# A minibinder for a cyclin-like domain

The target, a Rhynchospora cyclin-like domain-containing protein (possibly one domain of it): MRYLSSRSSITPRVRASLVNLIVELHQKLQFCPETLYLTVAIFDRFLSQETVARAEGKLVGMCAMLIAFKYEEVHKPPLLEELADIWMLRYGTGDVVRMEKRILHRLEWSLNLLTTYMFLNRWINIEQPDEETECMIYFFSELALTQHYLISVCPSRVAASCVYAARCTLKKYPV

The starting 64-residue minibinder: MKIKFYGLDEEVIEKRSKRLKKFKSSLLKRPFPFFVYIVLYGIPPKDEEEFDRKFEEFLREFEE

Co-folded model of the target and the binder:
Amino acid sequence: MRYLSSRSSITPRVRASLVNLIVELHQKLQFCPETLYLTVAIFDRFLSQETVARAEGKLVGMCAMLIAFKYEEVHKPPLLEELADIWMLRYGTGDVVRMEKRILHRLEWSLNLLTTYMFLNRWINIEQPDEETECMIYFFSELALTQHYLISVCPSRVAASCVYAARCTLKKYPV
Amino acid sequence: MKIKFYGLDEEVIEKRSKRLKKFKSSLLKRPFPFFVYIVLYGIPPKDEEEFDRKFEEFLREFEE
């Protein structure tokens, strides 16, 4: 099933570029992993429900990040204000405010979206795999974020596949 | 077989490897495509020929 409608100007290549930007910013800002996966979940859900011009793609992604930050990073209020100010300066105050409202309206203010990270984090805390296995699992899950082929697959299946593939890979390619 | 993944060039992989001390872009040659196959089909391929055939068929369908 294709997630991107034929009406959207956001192609798989453009989407992958935008998701890579989100990942890069997340790494620089040292947000928790939940925030990254929630950002991409919000981004993808909005793109599936709205026709988005290519020129709007960065704004959508950055506003999704602001929303995810507010939901997951409650202990960092000063950083939230600074991030919001940067986006308003870069993209225009009115445009940021309007886009954030559009996104929240389409989500019907429901931000408890299922993500691959929720399932992986639970599995890792229970099973306590070695460091190499854990790192490979998260490596697969982070790379999966950029692949449009996997958007429509339920997060629990993606998570189970990360675990399975990581174990198989380490048996075949021991470090 | 050539499997096309968007956004996964060597520079991206190197940036993402900060959490993955010993892994390299060579993981894109077989380990990552294998992972994607498992996500899509739910079971491992029987052999490399089945993997290549089914994955190429999937990519062709997605282009349409």

The site is largely helical. The target's M136, F139, F140 and L143 form a hydrophobic face, flanked by polar N20 and E24, the stretch from Q147 to L150, and a helix bearing S161 and A165. All structures here are computed, and every outcome reflects prediction rather than measured affinity.

Each round alters the incumbent, the best design so far. Swapped residues belong to the binder, and the residues they contact belong to the target.

## The central helix and the N-terminal arm

Problem: Binder V39 nestles among L150, V153, V158 and S161, its backbone hydrogen-bonded to R157. What does V39L do?

Solution: The calculation strongly disfavors it, and no reliable pose emerges. Leucine is also hydrophobic but reaches farther, probably too far for this niche.

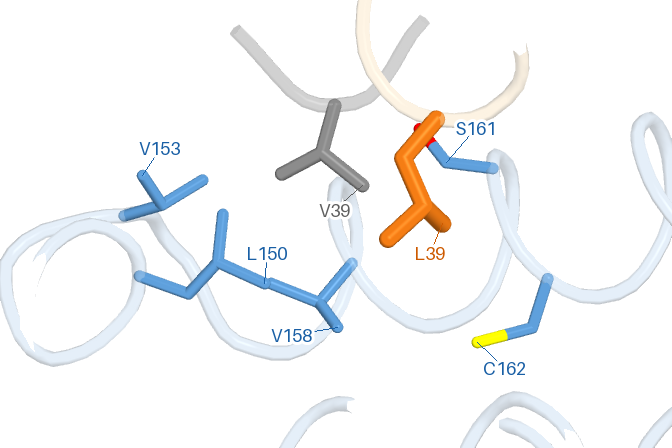
V39L beside target L150, V153, V158 and S161, with the old side chain gray, the new one orange and target residues blue. The close-ups each come from a single predicted structure, whose polar contacts are dashed; the text counts only contacts that most of the models share.

Problem: Binder K4 sits near the like-charged R13, F5 rests on Q147, Y6 meets P12, R13 and H148, and G42 grazes R157. How do K4F, F5D, Y6H and G42W fare together?

Solution: They are heavily disfavored, leaving the binder's placement uncertain. Any relief of charge repulsion may be outweighed by altered aromatic packing, though no one swap can be blamed.

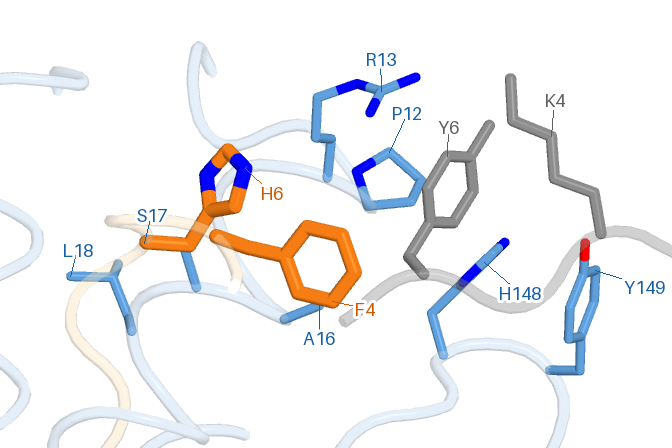
Y6H and K4F near target P12, R13, H148 and Y149.

Problem: Binder R16 hydrogen-bonds to N20 and the backbone of E142, and lies against V23 and L143. What follows from R16E?

Solution: This swap is sharply disfavored and yields no trustworthy pose. Glutamate is shorter, cannot donate arginine's hydrogen bonds, and may be repelled by the target's E142.

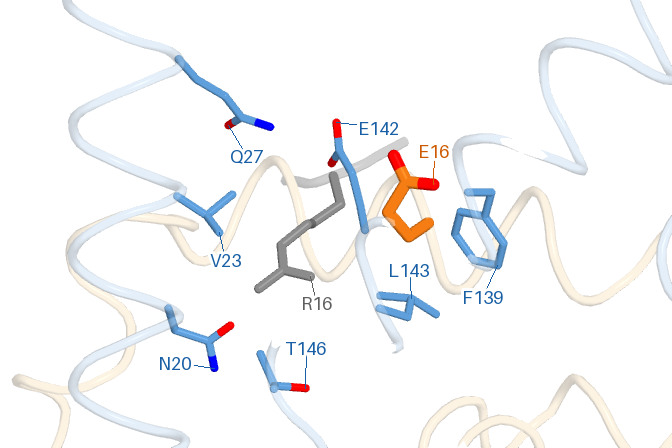
R16E with target N20, V23, E142 and L143.

## Loops and contacts around Y149

Problem: Binder G42, in a loop, only brushes R157. How does G42Q compare?

Solution: The calculation disfavors it. The binder shifts, Q42 just reaches Y149, and binder P31 loses F140 and T169. The loop may need glycine's backbone freedom.

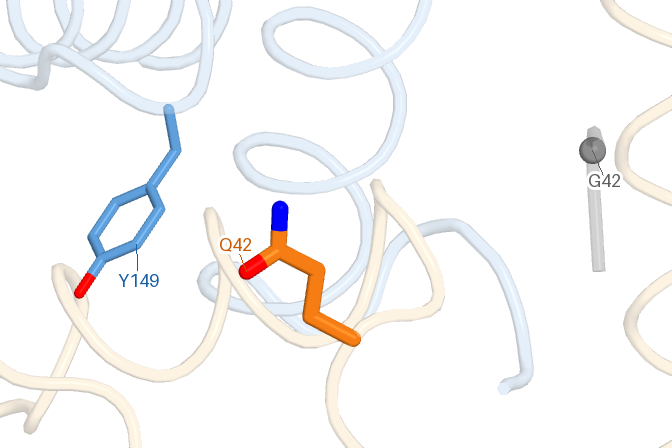
G42Q near target Y149.

Problem: Binder F5 leans on Q147. What happens when F5Y adds a hydroxyl?

Solution: The design is strongly disfavored, with no dependable pose. The old contact does not explain so large an effect.

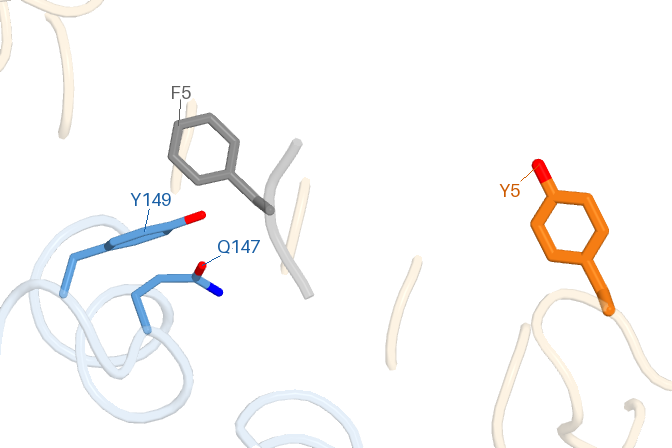
F5Y beside target Q147 and Y149.

Problem: Binder F62 lies against H148 and Y149. What does the same hydroxyl do in F62Y?

Solution: It is favored by the calculation, and this design becomes the incumbent. Y62 keeps both partners, adds M1 and R2, and bonds to R2 through its backbone. The wider contact plausibly offsets the lost salt bridge between binder K15 and target E24.

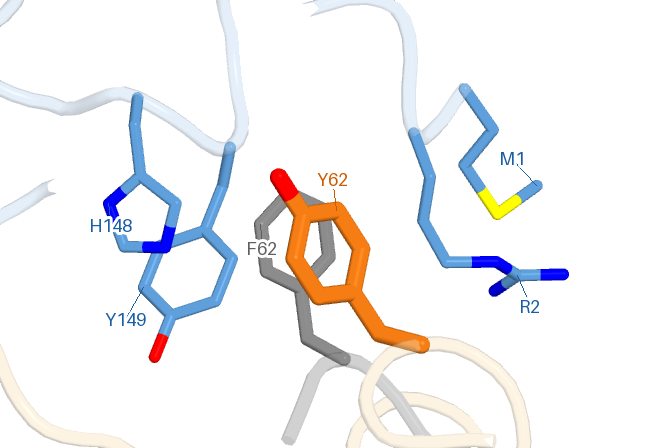
F62Y with target M1, R2, H148 and Y149.

## The hydrophobic face and its margins

Problem: Binder Y6 covers P12, R13 and H148, L8 meets L143, F34 meets A165 and C168, and L40 contacts L150 and R157. What comes of Y6A, L8V, F34K and L40F?

Solution: The set is disfavored. In a shifted pose, A6 keeps only glancing contacts, V8 moves to T146, and K34 finds no steady partner. F40 enters the pocket between F140 and A165, previously home to binder F35, suggesting a rearrangement that fails to repay the lost packing.

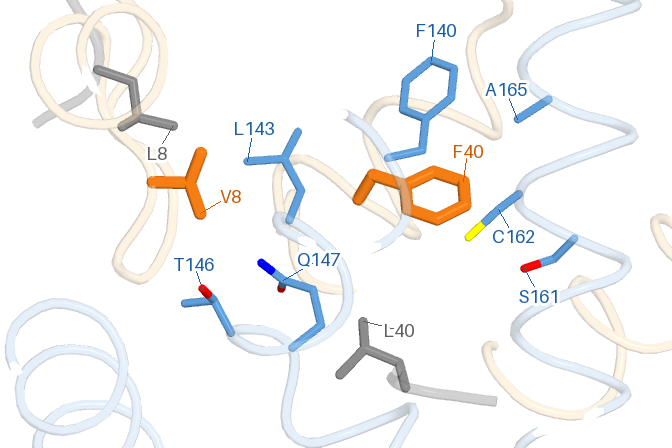
L40F and L8V with target F140, L143, T146 and A165.

Problem: Binder I13 touches L143, L20 covers C135, M136 and F139, G42 skims R157, and F58 rests on Y149. What about I13L, L20Q, G42N and F58N?

Solution: The calculation disfavors them by a wide margin. The pose moves: L13 keeps L143 and N42 meets R157, but Q20 trades M136 for Y138 and N58 loses Y149. Polar amides may suit these greasy contacts poorly, and the loop glycine is gone again.

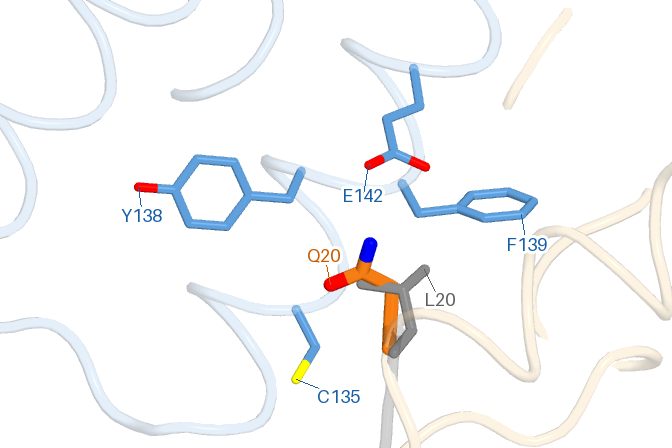
L20Q beside target C135, Y138 and F139.

Problem: Binder F5 contacts Q147, S17 contacts F139, L27 spans M136 and F139, and L40 meets L150. How do F5L, S17G, L27E and L40F perform?

Solution: They are strongly disfavored, and the complex cannot be placed with confidence. A charge on the hydrophobic face is one suspect among several.

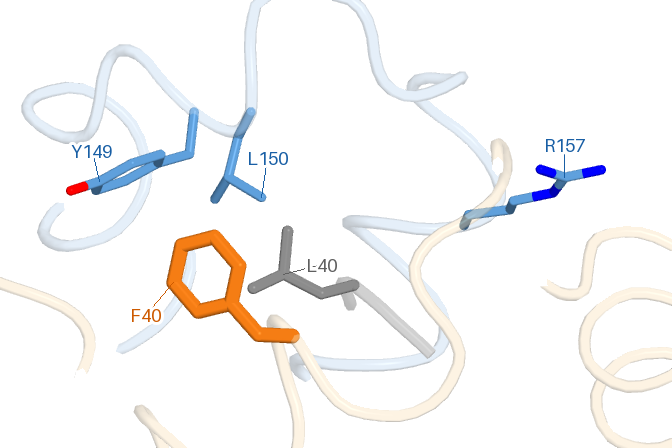
L40F near target Y149, L150 and R157.

Problem: Binder L27 lies on M136 and F139, F34 on A165 and C168, F58 on Y149, and Y62 on M1, R2, H148 and Y149. Where do L27F, F34Y, F58L and Y62F lead?

Solution: The calculation is about indifferent, so the incumbent stays. F27 extends to F140 and L143, and Y34 trades A165 for Y164, while L58 disengages and F62 keeps only Y149. Gains and losses may cancel.

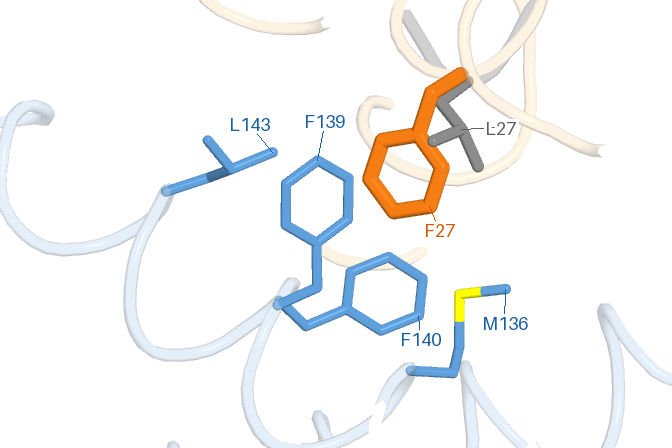
L27F against target M136, F139, F140 and L143.

Problem: Binder E64, at the chain's end, has no lasting target contact. Does E64Q matter?

Solution: It is neither favored nor disfavored to any clear degree, and is not kept. Q64 also stays free, so this charge probably matters little.

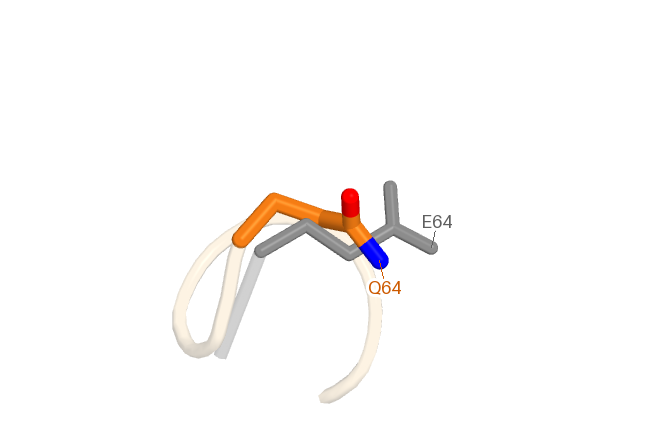
E64Q, with no target residue close enough to be drawn.

Problem: Binder L8 sits against L143. What does L8V do alone?

Solution: A large penalty follows in the calculation. V8 only skims L143, T146 and Q147, suggesting that leucine's reach matters. Round 7 included this swap yet suffered less, so effects do not simply add.

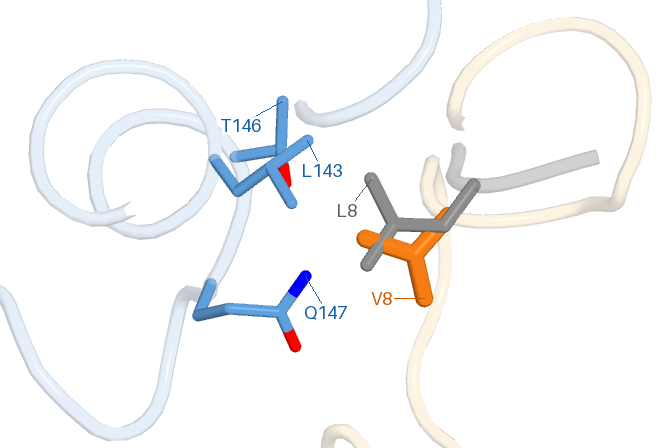
L8V beside target L143, T146 and Q147.

Problem: Binder L27 covers M136 and F139. How does L27E fare alone?

Solution: It is disfavored. E27 holds no steady contact, although binder L28 picks up F139. A carboxylate likely prefers water to this nonpolar patch.

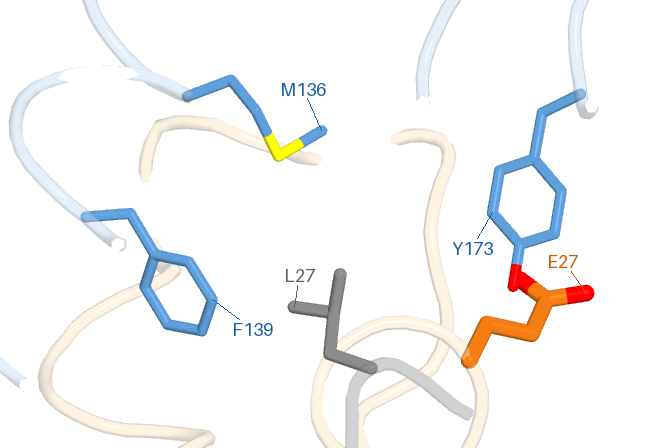
L27E near target M136, F139 and Y173.

## The central helix and its neighbors

Problem: Binder Y6 meets P12, R13 and H148, F32 spans F140, L143 and Q147, F34 touches A165 and C168, and L40 touches L150. What results from Y6H, F32R, F34W and L40S?

Solution: The combination is heavily disfavored and has no credible pose. Arginine and serine replace hydrophobic packing groups, a plausible cause that this round cannot isolate.

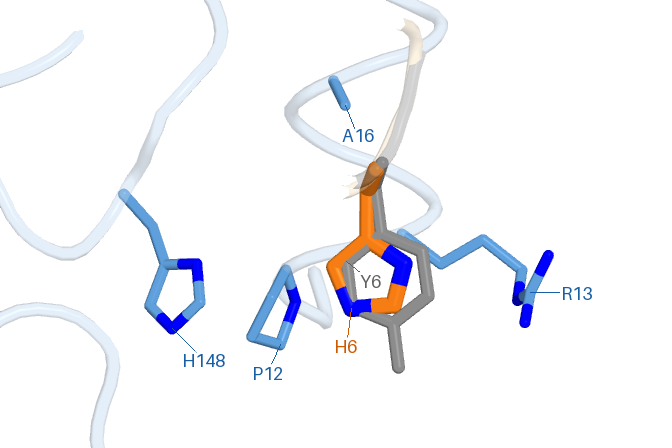
Y6H with target P12, R13, A16 and H148.

Problem: Binder L40 rests on L150, its backbone bonded to R157. What does L40F do by itself?

Solution: The calculation strongly disfavors it. The pose shifts, F40 merely brushes Y149, and binder P31 loses F140. As in round 7, the ring appears hard to fit into the original arrangement.

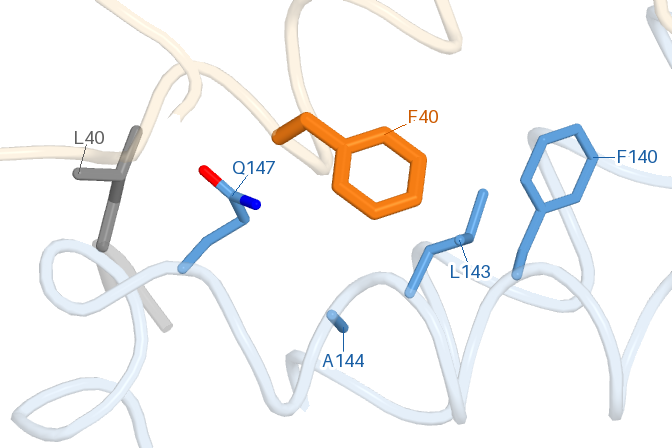
L40F with target F140, L143, A144 and Q147.

Problem: Binder S17 touches F139 and P31 meets F140 and T169, while E61 and E64 have no steady partners. What is the effect of S17G, P31A, E61K and E64Q?

Solution: The group is favored, and all four swaps enter the incumbent. G17 grazes F139, A31 keeps F140, and K61 and Q64 remain free. Salt bridges form from binder K15 to target E24 and from binder K22 to target E132. Alanine may steady the helix and help it settle, but no single swap can take the credit.

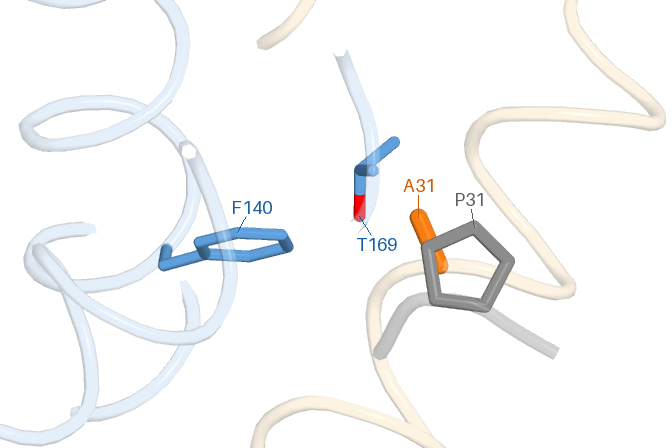
P31A beside target F140 and T169.

Problem: Binder L20 covers C135, M136 and F139, K22 pairs with E132, A31 touches F140, and F35 sits among F140, A144, S161, C162 and A165. How do L20I, K22R, A31L and F35W fare?

Solution: They are sharply disfavored, with no convincing pose. Larger side chains at 31 and 35 may overfill the space, although the other swaps could contribute.

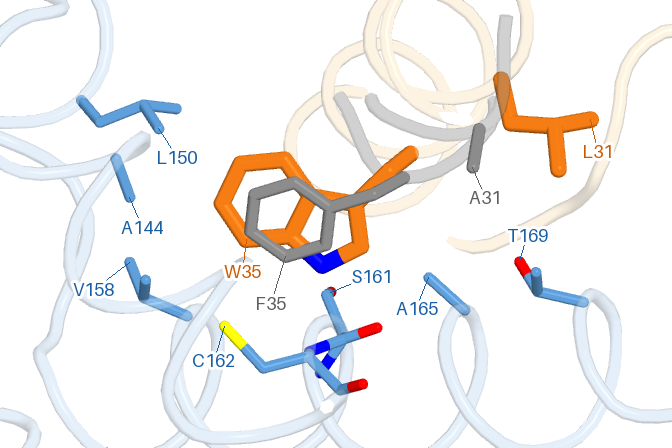
F35W and A31L near target A144, S161, C162, A165 and T169.

## What the target wants

The best design comes from round 16 and carries S17G, P31A, E61K, F62Y and E64Q. The calculation favors it greatly over the start and models its interface confidently.

Its sequence: MKIKFYGLDEEVIEKRGKRLKKFKSSLLKRAFPFFVYIVLYGIPPKDEEEFDRKFEEFLRKYEQ

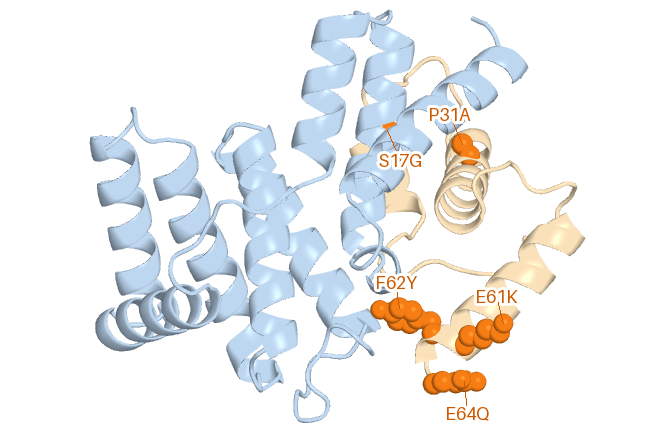
The whole final complex, with the target pale blue, the binder pale orange and side chains that differ from the start as orange spheres.

The predictions favor a closely fitted hydrophobic center. Binder L20, F23 and L28 cover the patch around target M136, while binder F32 and F35 line the surface from target L143 to A165, although none of these is tested alone. Single swaps support leucine over valine at binder position 8, valine over leucine at 39, leucine over phenylalanine at 40, and a nonpolar residue at 27.

At the rim, the predictions favor binder F5 by target Q147, R16 by target N20, Y62 by target H148 and Y149, and glycine at binder position 42. Binder Y6 packs on target P12 and R13, and binder K15 and K22 supply the modelled salt bridges. The changes to avoid are negative charge at binder positions 16 and 27, extra bulk at 39 and 40, a shorter side chain at 8, and a hydroxyl on the ring at 5.